Student: What chemical problem does this site on the Sanguibacter DivIVA domain protein pose for a binder?

Tutor: Acidic side chains and arginines lie among hydrophobic patches, so a binder has to accommodate both signs of charge while covering nonpolar surface. All the structures and outcomes here are computed predictions, untested by experiment.

Student: The target sequence is: MAMTTSHEVLESRFRSTRLRPGYSVAEVDDYLDRCRATLAHYEGGGRAGTWSSPTTLSKDSRDAALLTAAEVRSVRLPTTRWREGYVMEEVDDLLDGVVNELVRWETVAR

The starting minibinder, 69 residues long, is: NYEDLSLDEKLRLFGIFVRRYGPRYDRLKERYRRERGEPDSEETLFRFAYALLEGGPEALRRLYREVFQ

Predicted structure:
């Protein structure tokens, strides 16, 4: 089973749908950037916890606090109908990988 | 301004570019490789993402001419 790296999140793509509920494109994009940044933190040797980038003030300029596996597991992304959204199954599959990877990092990066 | 962006900000825009404009990203990569014959320059790709997402279609066209002319 493949590891989900910050690079994999960075280059992830999903099919879109307008005919059934999908996840909001903007919300998925924002959340995946947080996932990428969290994974990159660990890949660079950082520690688990509530530690966050000292320069993070807004999502437009930098990342917020690190995500935990529990937060990603329970995230509730807004859905859309009658407008373009990402296919939920594909987004969910990626997020499952992120959860598994964060569990691993949280265990070893303590 | 692109020169003011942190690496994290560049990566955020690049992720959106790849995800929302995947076919354009694929074509850009292929053209760059073919015409430059060099390893992919991440900075150039980040500049294209920034141009489209912050400057719009006109800025992107200008950057295409600058890079490939």
């Amino acid at each position: 089973m493949a590891m989900t790296t910050s690079h994999e999140v960075l280059e992830s793509r999903f099919r879109s749908t307008r005919l059934r509920p999908g996840y909001s494109v903007a919300e998925v994009d924002d959340y995946l950037d947080r996932c990428r940044a969290t994974l990159a933190h660990y890949e660079g040797g950082g520690r688990a916890g509530t530690w966050s980038s000292p320069t993070t003030l807004s999502k437009d300029s930098r990342d917020a606090a690190l995500l935990t596996a529990a937060e990603v597991r329970s995230v509730r992304l807004p859905t859309t109908r009658w407008r373009e959204g990402y296919v939920m199954e594909e987004v969910d599959d990626l997020l499952d990988g992120v959860v598994n990877e964060l569990v691993r990092w949280e265990t070893v990066a303590r | 301004n692109y020169e003011d962006l942190s690496l994290d900000e560049k990566l955020r825009l690049f992720g959106i570019f790849v995800r929302r404009y995947g076919p354009r990203y694929d074509r850009l990569k292929e053209r760059y490789r073919r015409e430059r014959g060099e390893p992919d320059s991440e900075e150039t790709l980040f500049r294209f993402a920034y141009a489209l997402l912050e400057g719009g279609p006109e800025a992107l066209r200008r950057l295409y001419r600058e890079v490939f002319q």

Each variant is compared with the parent sequence, the best design so far. What does G22K do in the binder's second helix?

Tutor: It ranks lower. G22 only grazes target R13, and with lysine there the binder has no reliable predicted placement. A long, positive side chain may crowd or repel that arginine.

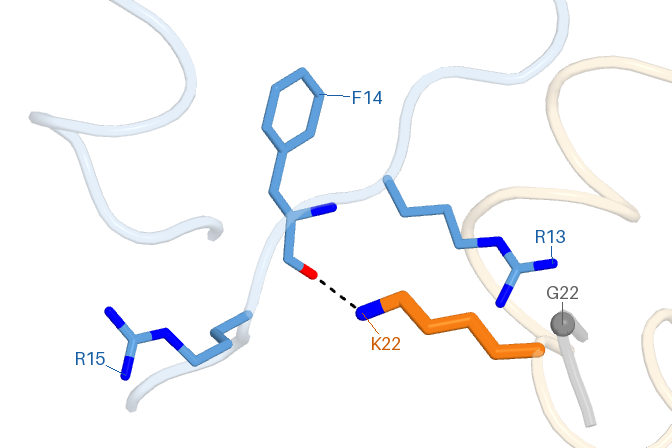
G22K is shown near target R13, F14 and R15, with the old side chain gray, the new one orange and target residues blue. Only one of the repeated predictions is pictured each time, with dashes for its possible hydrogen bonds; only those that persist from model to model count as bonds in the text.

Student: What about L11Y, in the first helix?

Tutor: That variant comes out behind. L11 rests against target L10 and R36, whereas the tyrosine variant cannot be placed with confidence. Perhaps the larger ring fits poorly among its present neighbors.

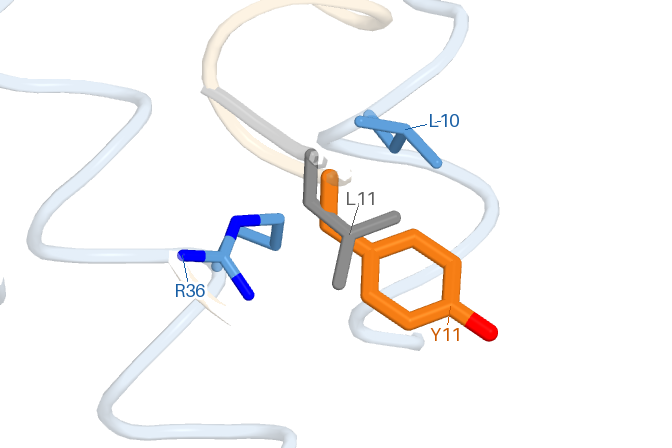
L11Y is overlaid on the parent's pose beside target L10 and R36.

Student: And E9Q, in the same helix?

Tutor: The prediction ranks it lower. Removing the charge leaves the docking uncertain, but E9 has no lasting contact with the target, so the contacts offer no explanation.

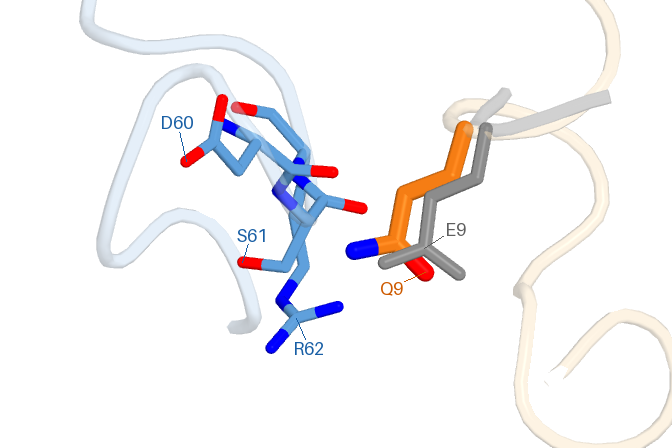
E9Q is laid onto the parent's pose near target D60, S61 and R62.

Student: How does D26Q fare in the second helix?

Tutor: It falls behind the parent sequence. D26 forms a salt bridge with target R13, which a neutral amide cannot reproduce. That may be why the variant finds no convincing arrangement.

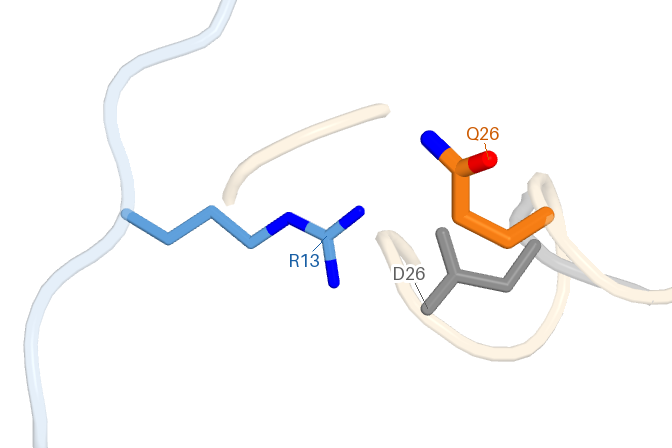
D26Q is superimposed on the parent's pose beside target R13.

Student: What happens with V18G in the first helix?

Tutor: This ranks lower too. V18 nestles against target E11 and R13, and without it the binder's position is in doubt. Glycine removes that nonpolar surface and may also loosen the helix.

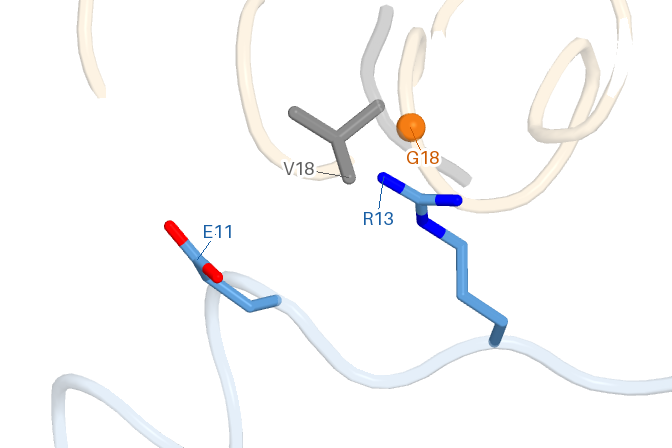
V18G appears with target E11 and R13.

Student: Suppose E9S and G22D come together?

Tutor: The pair comes out behind, with no dependable model of the complex. E9 has no regular partner, and G22 just brushes target R13. Aspartate might seem suited to that arginine, but its effect cannot be separated from the serine's.

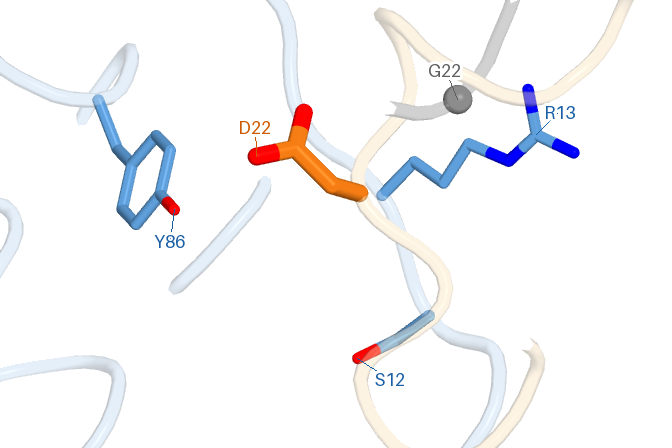
G22D is overlaid on the parent's pose near target S12, R13 and Y86.

Student: And D26I?

Tutor: It ranks lower, and its placement is unresolved. Both polar glutamine and hydrophobic isoleucine fall short of aspartate, suggesting that the negative charge facing target R13 is what matters.

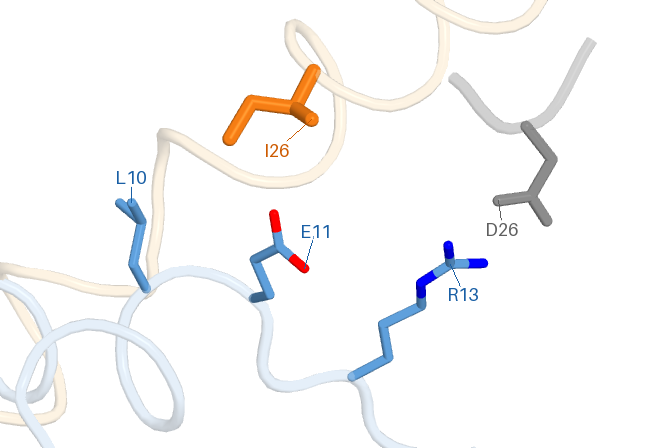
D26I is laid onto the parent's pose with target L10, E11 and R13.

Student: What about L11Y together with F14L, both in the first helix?

Tutor: This variant ranks higher and becomes the parent sequence. Y11 lies against target L10 and R36, as leucine did, and L14 keeps the contact with target L10. Elsewhere, binder R19 gains packing against target S12, and binder Y25 against target E11. Since L11Y alone ranks lower, the smaller residue one helical turn away plausibly makes room for tyrosine. What F14L does alone is unknown.

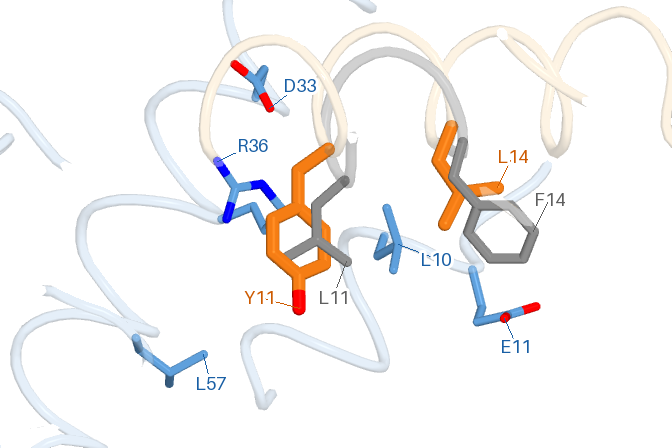
L11Y and F14L are shown with target L10, E11, D33, R36 and L57.

Student: On that parent sequence, what does R24E do in the second helix?

Tutor: It comes out far behind, and the binder can no longer be placed reliably. R24 has no persistent target partner, so the contacts leave the cost of this charge reversal unexplained.

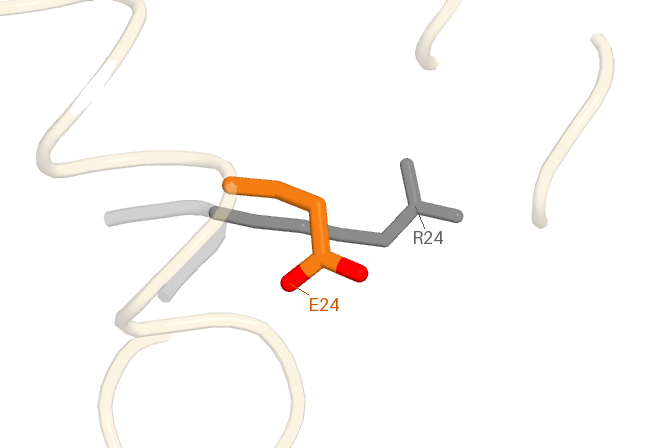
R24E is overlaid on the parent's pose, with no target residue close enough to draw.

Student: How about L7E, in the first helix, with G22F?

Tutor: Together they rank far lower, with an uncertain docking. L7 only skims target D60, as G22 does target R13. Glutamate could repel D60, or the phenyl ring could crowd the interface, and either might be responsible.

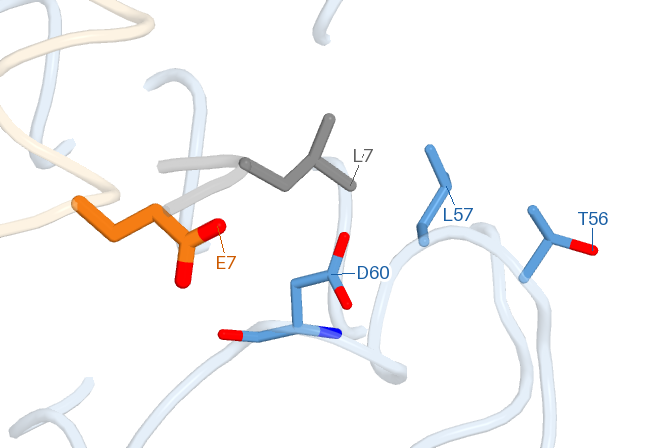
L7E is superimposed on the parent's pose near target T56, L57 and D60.

Student: And D8V with Y25F?

Tutor: The prediction puts them far behind and yields no trustworthy arrangement. D8, in the first helix, forms a salt bridge with target R36 and touches S61, while Y25 hydrogen-bonds to target E11 and leans against it. Valine lacks the charge and phenylalanine the hydroxyl, so either loss may contribute.

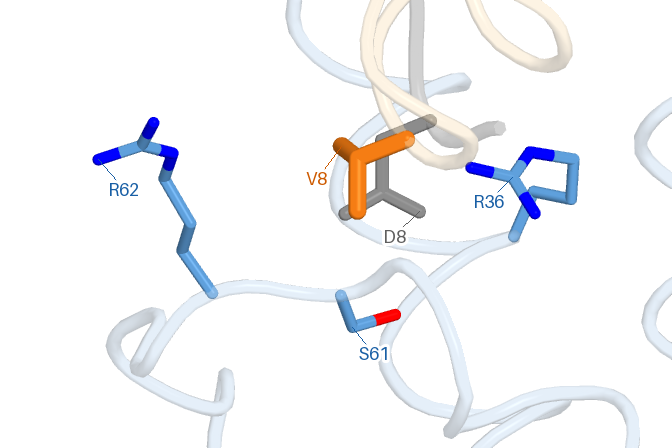
D8V is laid onto the parent's pose beside target R36, S61 and R62.

Student: What does L7K do?

Tutor: It ranks about level, so the parent sequence keeps L7. Lysine could in principle pair with target D60, but leucine's glancing touch gives way to no consistent contact at all.

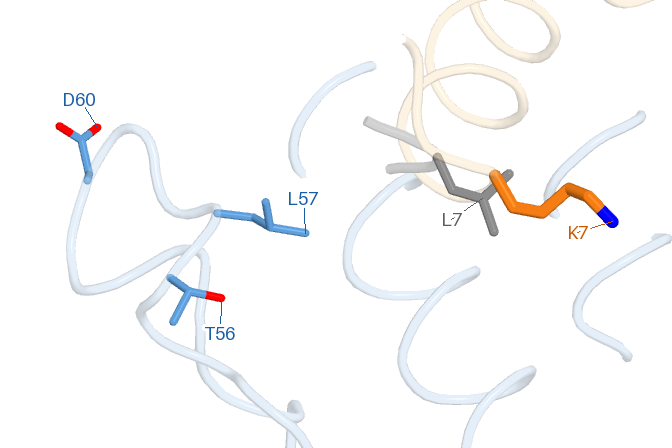
L7K appears near target T56, L57 and D60.

Student: What about D40P, in a loop of the binder?

Tutor: It comes out ahead and is carried forward. Neither residue makes sustained contact with the target. Proline may stiffen the loop, though the contacts themselves do not explain the gain.

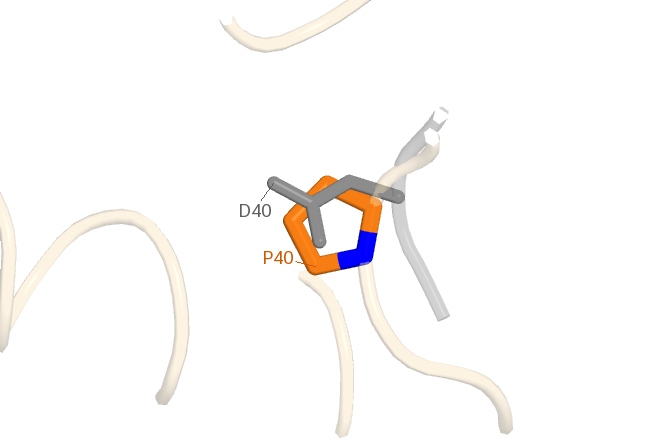
D40P is shown with no target residue within drawing distance.

Student: And D8A with Y11L?

Tutor: That combination ranks far lower. L11 still meets target L10 and R36, but A8 trades the salt bridge with R36 for nonpolar contact with target L57. The lost charge pair is a plausible cause, although removing tyrosine may also count.

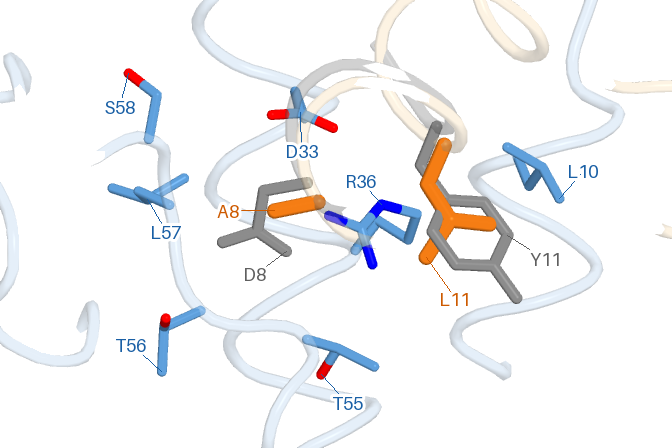
D8A and Y11L are shown among target residues including L10, D33, R36 and L57.

Student: What does R24E do on the parent sequence carrying P40?

Tutor: Here it ranks higher and is kept. Neither R24 nor E24 holds a target contact, and binder R12 even loses its salt bridge with target D30, so the contacts do not account for the gain. Only D40P distinguishes this from the earlier R24E variant, which shows how much a predicted effect can depend on background.

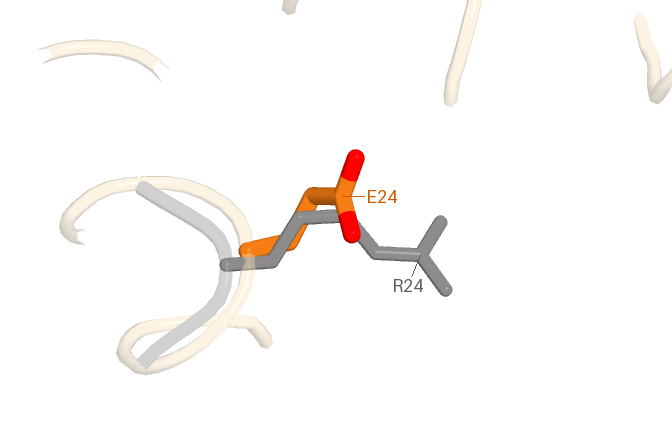
R24E is shown with no target residue near enough to include.

Student: How do D8Q and G22E fare together?

Tutor: They come out far behind, without a credible placement. In the parent sequence, D8 pairs with target R36, and the backbone of G22 now hydrogen-bonds to target R13. Glutamine removes the charge, and glutamate may disturb that close approach, but their effects are not separated.

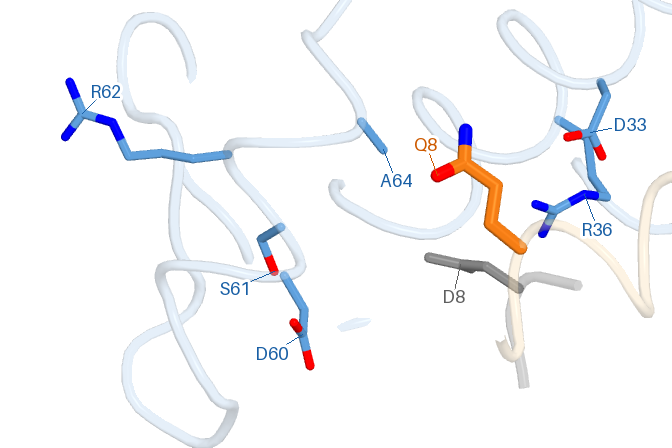
D8Q appears among target residues including D33, R36, S61 and R62.

Student: Which design is best overall?

Tutor: The one carrying L11Y, F14L, R24E and D40P. It ranks far higher than the start, and its interface is predicted with confidence.

Its sequence is: NYEDLSLDEKYRLLGIFVRRYGPEYDRLKERYRRERGEPPSEETLFRFAYALLEGGPEALRRLYREVFQ

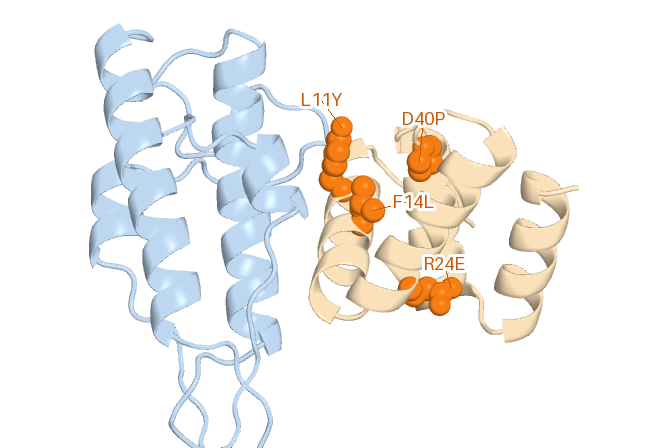
The whole final complex shows the target in pale blue and the binder in pale orange, with side chains that differ from the start as orange spheres.

Student: So what does this target want from a binder?

Tutor: The predictions favor acidic side chains facing the target's arginines: binder D26 for R13, and probably D8 for R36, although D8 is never replaced alone. Binder R19 and R20 supply positive charge opposite target D29. R19 also hydrogen-bonds to target S12 and the V9 backbone, and lies against F14, L32 and Y86. No variant probes those binder arginines.

For packing, the predictions favor binder Y11 together with L14 over target L10, and V18 against target E11 and R13. Binder Y25 offers E11 both a ring and a hydrogen bond, while glycine at binder position 22 appears to let the backbone approach R13.

They argue against neutralizing D26 or, less certainly, D8, stripping away the V18 side chain, adding bulk at position 22, or placing Y11 beside the binder's F14. Away from the interface, they favor P40, and E24 only when that proline is present.